Target, the glycoside hydrolase family 19 catalytic domain-containing protein of Nonlabens agnitus: MESLARSQGITLTKEQKDNLALIIAANNKHNPKDNGSQLAYIIATAWHESKLMPVREGTRSSPLTDAQARAYVNRQGYDYARVLNGHVYYGRGFVQLTWLENYIKMGLRLGYDLENNPDLAMNPKIAAEILVVGMLEGIFTGKKLGNYVGNYDYNDFYQARRVVNHLDRASLIQDYTIEIINGSMAA

Starting design, a 67-residue minibinder: RRRIRLVASESDDDDAALEERLVAEGIAEGDGDMSPAEKRRYVRRFIRARRFLREHGHKGLVERLLR

Folding the sequences together gives this model.
């Protein structure tokens, strides 16, 4: 992981290393038969989406408040920017969990009241479970990670992007996955 | 836009044969700018990653990640 970060001019912080460990722990808990290829792709996704930081949508160099994140998504014109139940269900966490429906589904699956407490999706341990379980079970797009990666037929890191989004940046996340597995000098 | 789709299975147990297959088949679309040498280097990196996981598994990956 350090080699990938260094290739982008980044030195991992203690917080990012602690978050990496939480993602590994969540994968061990929910995905005990993984040969490592699914873990590598999950980490590559979290690196792409949030640089291993469980942040609010629109976060750049400094953490946003809820009000700032709401202002950001309103400026973008996103449909999920509307207020529902006193909350806005913009992107939160490692995977940028978005939409009221997905907050409800993940909350029910994991046993958290994310509908009424959406900021729990930024708690590092909960954010790691959302990332891992959501990708394994196809909660984000209906596409399960095991249909593309690590279940003994093939490792299609390109098409695995469909688990969380369309194919935007699919080649980039494939590259990240390969670099995460190889490491820099150990390759 | 570069679209290299690298696909392998459990039955791909000969890395030299896999390399030739992926070089021949690994481009989905829109990869006209990658030279043959660049493409082969990319395929070899994928094969090295796959070999590492087959030999060392999840435990080996975790050790590498936490190093």
């Amino acid at each position: 992981m350090e080699s990938l970060a260094r290739s982008q001019g980044i030195t991992l912080t203690k917080e990012q290393k602690d978050n990496l460990a939480l993602i590994i722990a969540a994968n061990n808990k929910h995905n005990p038969k993984d040969n490592g290829s699914q873990l590598a792709y999950i980490i590559a996704t979290a690196w792409h989406e949030s640089k291993l930081m469980p942040v609010r949508e629109g976060t750049r160099s400094s953490p946003l408040t809820d009000a700032q994140a709401r202002a950001y998504v309103n400026r973008q014109g996103y449909d999920y920017a509307r207020v529902l139940n006193g909350h806005v269900y913009y992107g939160r966490g490692f995977v940028q969990l978005t939409w009221l429906e997905n907050y409800i589904k993940m909350g029910l699956r994991l046993g958290y009241d994310l509908e009424n407490n959406p900021d729990l999706a930024m708690n590092p341990k909960i954010a790691a479970e959302i990332l891992v379980v959501g990708m394994l079970e196809g909660i984000f797009t209906g596409k399960k990670l095991g249909n593309y990666v690590g279940n003994y037929d093939y490792n299609d890191f390109y098409q695995a992007r469909r688990v969380v989004n369309h194919l935007d940046r699919a080649s980039l996340i494939q590259d990240y996955t390969i670099e995460i597995i190889n490491g820099s000098m150990a390759a | 836009r570069r679209r290299i789709r690298l696909v392998a299975s459990e039955s791909d147990d000969d890395d030299a044969a896999l390399e030739e297959r992926l070089v021949a088949e690994g481009i989905a679309e829109g990869d006209g700018d990658m030279s043959p040498a660049e493409k082969r280097r990319y395929v070899r990196r994928f094969i090295r990653a796959r070999r590492f996981l087959r030999e060392h598994g999840h435990k080996g990956l975790v050790e590498r990640l936490l190093r």

The binder's N-terminal loop runs along target Y154, D156, Y158 and Q174. Its second helix lies against target F157, I178, I181 and N182, and its third covers target I24, D34 to G36, L39 and I43. Every structure and binding outcome here is computed, not measured. The starting design is the first running best.

Trial 1. The S9A/E10F/R64S variant, set against the running best, is a predicted equivalent binder and is set aside. Binder A9 gains a backbone hydrogen bond with target D153, which F10 only grazes. Binder S64 trades arginine's hydrogen bonds to the backbone of target I181 and N182 for one to target S184. Binder L61 and L65 lose some packing, so gains and losses may cancel.

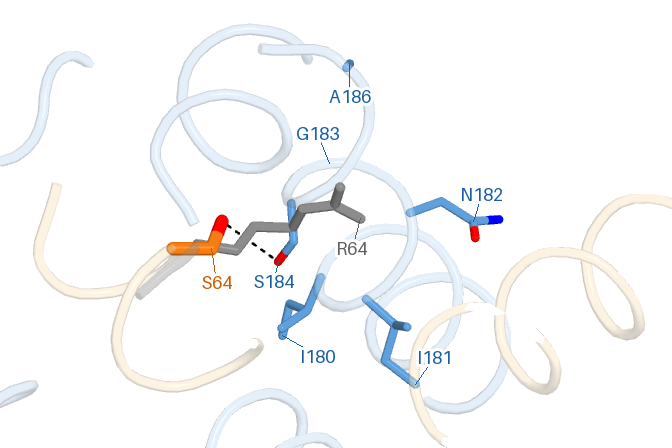
Binder R64S near target I181, N182 and S184, with the old side chain gray, the new one orange and target residues blue. In every panel, a dashed line is a polar contact in that particular model; the text follows the consensus of the predictions, so the two can differ.

Trial 2. One would expect the I4A/L6P/R45F variant to bind far more weakly than the running best. It has no reliable placement on the target. Binder I4 and R45 previously made backbone hydrogen bonds to target Q174 and N182. Proline lacks an amide hydrogen and could disturb the loop, but no edit can be singled out.

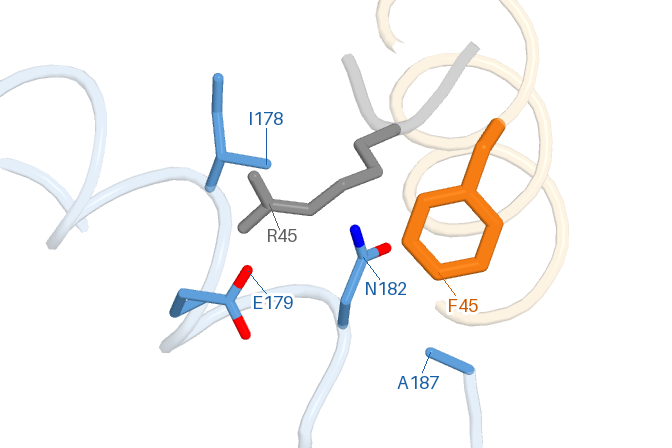
Binder R45F near target I178, E179 and N182, with the variant laid onto the earlier design's pose.

Trial 3. The A8H/R48L/L53S variant may well bind far less tightly than the running best, as modelled, and its position is uncertain. Binder A8 only brushed the target, while R48 lay against target N182 and L53 against target G36, S37 and I181. A small, polar serine plausibly leaves that last patch uncovered.

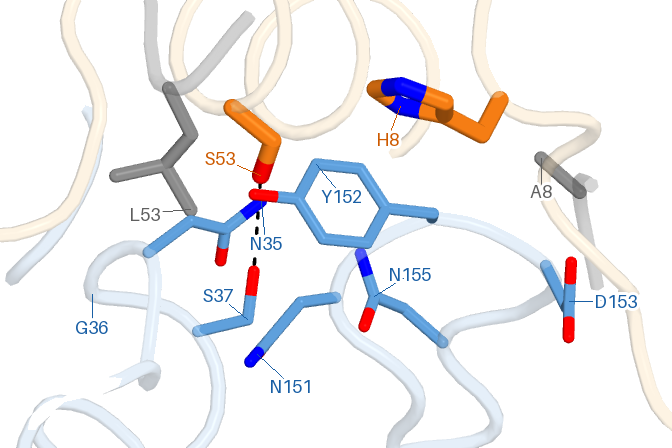
Binder L53S and A8H with target G36, S37, D153 and N155.

Trial 4. The S9D/R48P/A49K variant, set against the running best, is a far weaker predicted binder. No dependable complex emerges. Binder A49 sat against target I181 and N182, where lysine may not fit. Proline could also distort the second helix, and binder D9 could repel target D153.

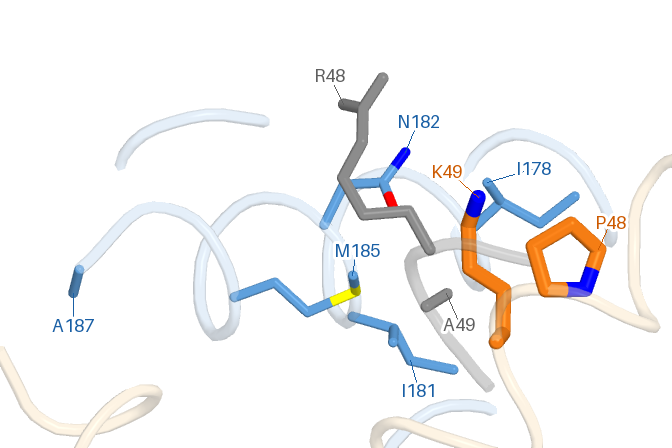
Binder A49K and R48P near target I178, I181 and N182.

Trial 5. One would expect the I4D/F46L/L66V variant to bind more weakly than the running best. Binder D4 loses the backbone hydrogen bond to target Q174, and neighboring R5 loses its salt bridge with target D156. Binder L46 keeps target I178 but no longer reaches F157, and binder V66 only skims target I24. A loosened loop and smaller hydrophobic side chains may both contribute.

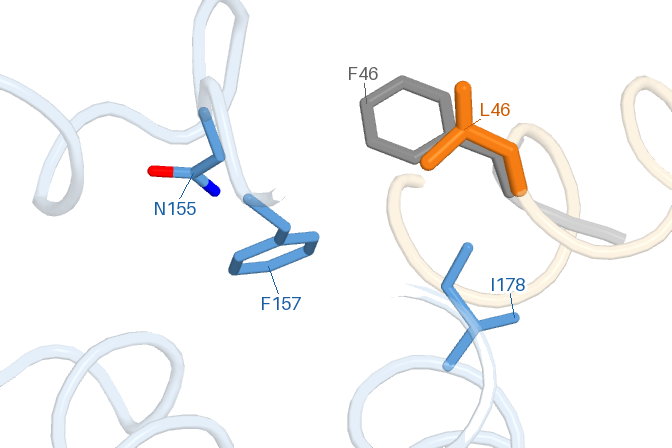
Binder F46L beside target N155, F157 and I178.

Trial 6. The R3E/L61H/R64K variant may well bind far less tightly than the running best, according to a prediction that cannot place it with confidence. Binder R3 rested on target Y158, R64 bonded to the target backbone, and L61 nestled among target G36, L39, A40 and I181. Polar histidine probably suits that nonpolar patch poorly, though the other edits could also matter.

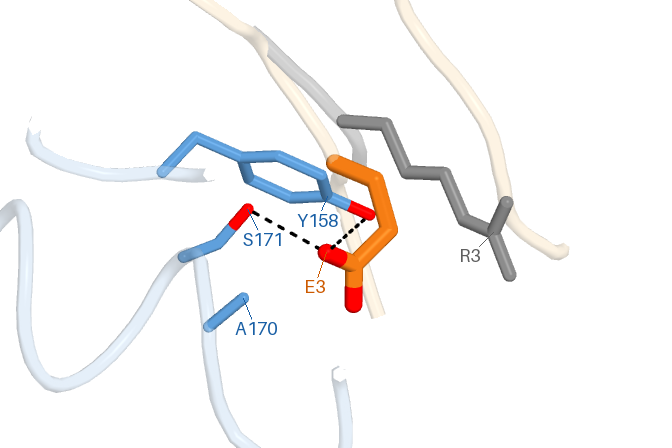
Binder R3E near target Y158, A170 and S171.

Trial 7. The A8K/F52Y/L66F variant, set against the running best, is computed to be an equivalent binder and is not carried forward. Binder K8 now leans on target Y154, and binder Y52 meets target I181 as phenylalanine did. Binder F66 extends from target I24 to L20. These positions seem to accept larger side chains without a net gain.

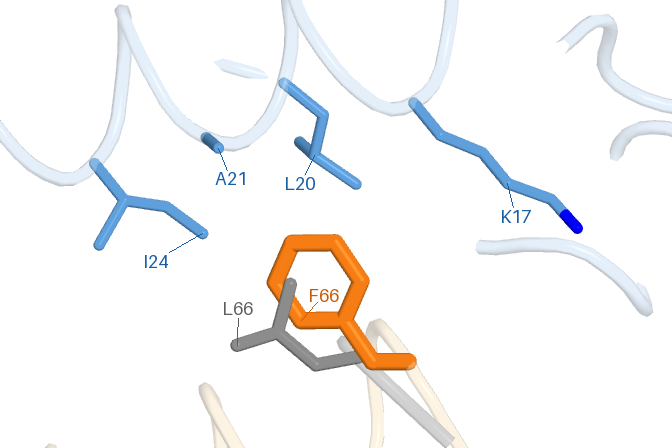
Binder L66F beside target L20 and I24.

Trial 8. One would expect the E10N/R45Q/L61Y variant to bind far more weakly than the running best. Its docking is unresolved. Binder E10 was marginal, but R45 bonded to target N182 and L61 lay against target G36, L39, A40 and I181. Tyrosine, like histidine earlier, may be too bulky and polar there.

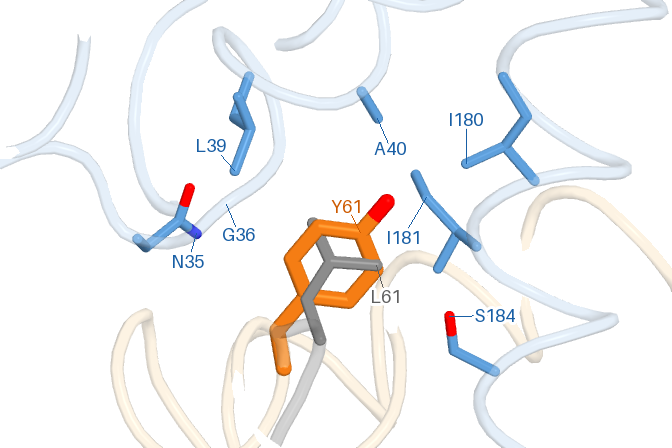
Binder L61Y near target G36, L39, A40 and I181.

Trial 9. The E10A/D13T/H58L variant may well bind more tightly than the running best, going by the prediction, and takes its place. Binder A10 settles against target D153 and forms a backbone hydrogen bond, where glutamate hardly made contact. Binder L58 gives up histidine's hydrogen bond to target N28, keeps the backbone bond with target N35 and adds packing on target L39. Position 13 stays clear of the target. Removing an acid near target D153 and covering a hydrophobic residue are both plausible benefits.

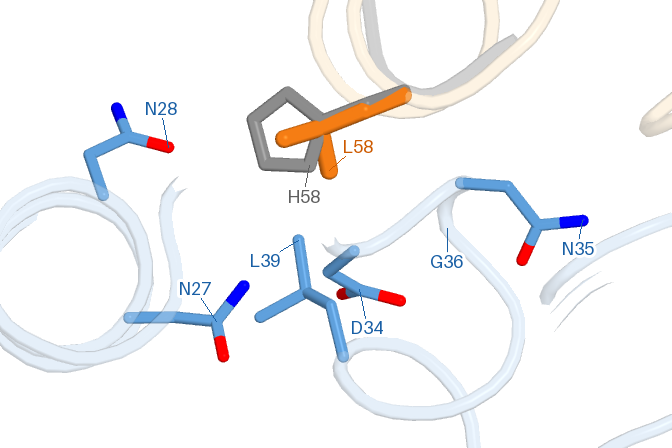
Binder H58L among target N28, D34, N35, G36 and L39.

Trial 10. The S9R/E29R/R41E variant, set against the running best, is a stronger predicted binder and becomes the new running best. Binder R9 lies against target Y154, which serine only brushed; arginine's long chain and flat tip suit aromatic rings. Binder R29 loses glutamate's hydrogen bond to target Y158, and position 41 has no lasting contact before or after. Elsewhere, binder R3 gains a salt bridge with target D175 and binder L6 packs against target Q174, so part of the benefit may be indirect.

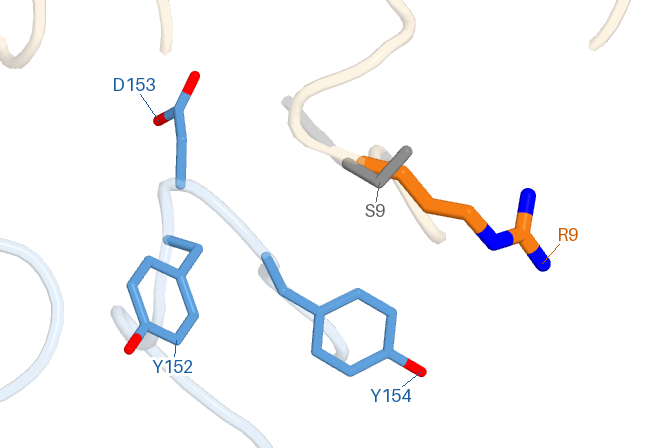
Binder S9R beside target Y152, D153 and Y154.

Trial 11. One would expect the Y42S/R64N/L65W variant to bind far more weakly than the running best. Binder S42 loses tyrosine's hydrogen bonds to target Q174 and D175 and its packing on target I178. Binder N64 shifts its hydrogen bond from target I181 to S184. Binder W65 spreads beyond target I24 and I43 to M1, L20, L39 and I180, which apparently cannot offset the losses.

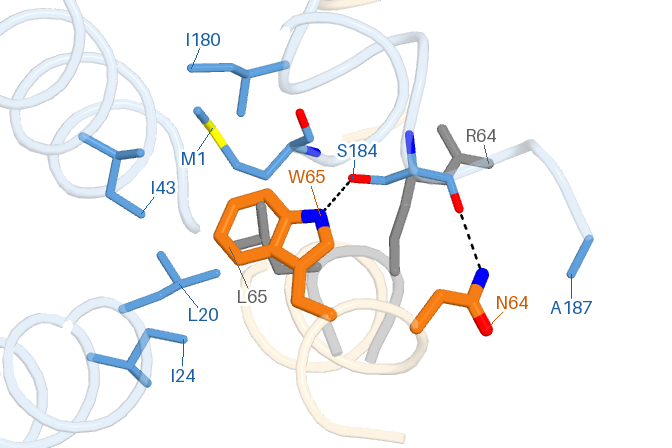
Binder L65W and R64N with target L20, I24, I43, I180 and S184.

Trial 12. The I4S/A49L/R50A variant may well bind far less tightly than the running best, as computed, with no trustworthy pose. Binder R50 formed a salt bridge with target D153 that alanine cannot make, and binder I4 bonded to target Q174. Leucine at 49, like lysine, may crowd target I181 and N182.

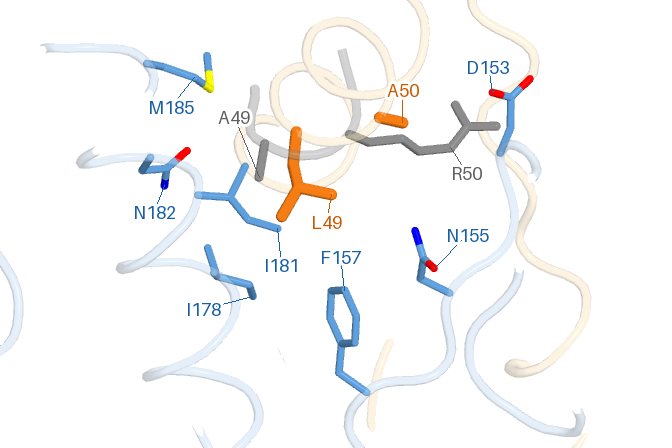
Binder A49L and R50A with target D153, I181 and N182.

Trial 13. The R5E/R54P/L58Y variant, set against the running best, is a far weaker predicted binder. Binder E5 puts a like charge beside target D156 in place of a salt bridge, and binder R3 loses target D175. Binder Y58 gains hydrogen bonds to target N27 and N28 but drops the backbone bond with N35. Binder P54 now touches target Y152, yet may strain its helix. Charge repulsion is a likely contributor.

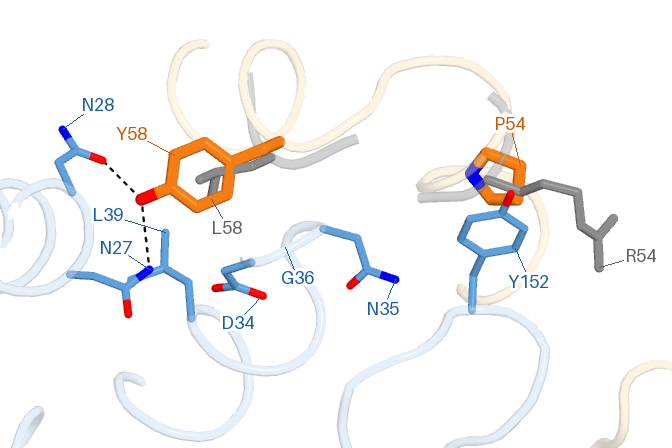
Binder L58Y and R54P with target N27, N28, N35 and Y152.

Trial 14. One would expect the R2A/I4L/L65R variant to bind far more weakly than the running best. The binder shifts, and none of the edited residues holds a contact. Binder R2 was only near target S171, but I4 bonded to target Q174 and L65 covered target I24 and I43. A charged arginine is probably unwelcome on those isoleucines.

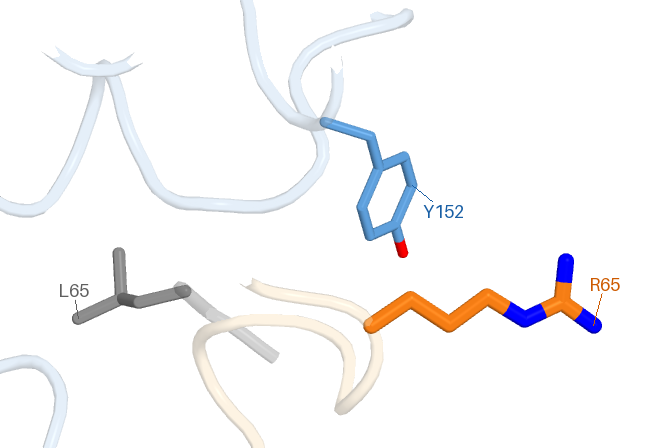
Binder L65R with target Y152, the old binder laid onto the new pose.

Trial 15. The L53M/L58D/R64K variant may well bind far less tightly than the running best, on the modelled evidence. Binder M53 loses target S37, and binder K64 loses arginine's hold on target I181 to G183. Binder D58 keeps the backbone bond with target N35 but leaves D34, G36 and L39. An acid likely suits this spot poorly, between a target aspartate and a leucine.

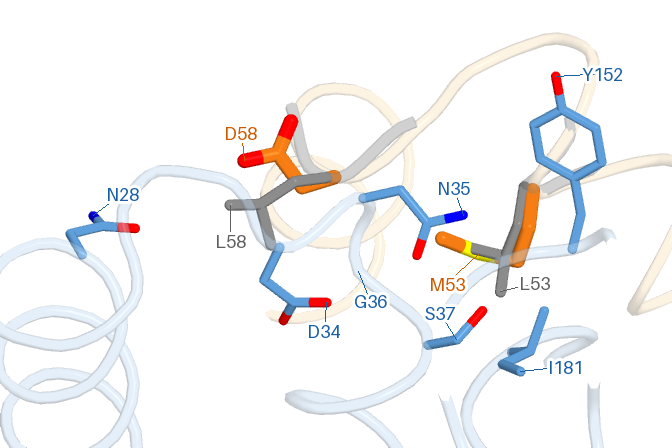
Binder L53M and L58D with target D34, N35, G36, S37 and I181.

The best design comes from trial 10 and carries S9R/E10A/D13T/E29R/R41E/H58L. It is predicted to bind far more strongly than the start, with a confidently modelled interface.

Final sequence: RRRIRLVARASDTDDAALEERLVAEGIARGDGDMSPAEKREYVRRFIRARRFLREHGLKGLVERLLR

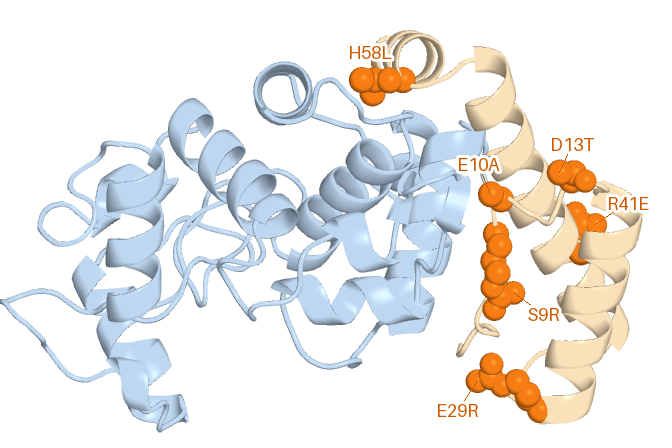
The final complex, with the target pale blue, the binder pale orange and side chains that differ from the start as orange spheres.

Because the edits come in groups, preferences at single positions are inferences. The predictions favor a binder loop that bonds through its backbone to target N155 and Q174, with I4 retained, arginine at 9 against target Y154 and alanine at 10 against target D153. They favor arginines at binder 3, 5, 45 and 50, facing target D175, D156, E179 and D153 respectively.

In the helices, they favor binder Y42 at target Q174 and D175, F46 over target F157 and I178, and a small A49 against target I181. Leucines at binder 53, 58, 61 and 65 cover the largely nonpolar surface around target G36, L39, I24 and I43. Binder 8, 52 and 66 appear to tolerate larger residues, and 64 can take serine. The predictions argue against acids facing the target's aspartates, prolines in the second helix, bulk at 49, and polar or charged replacements for those leucines.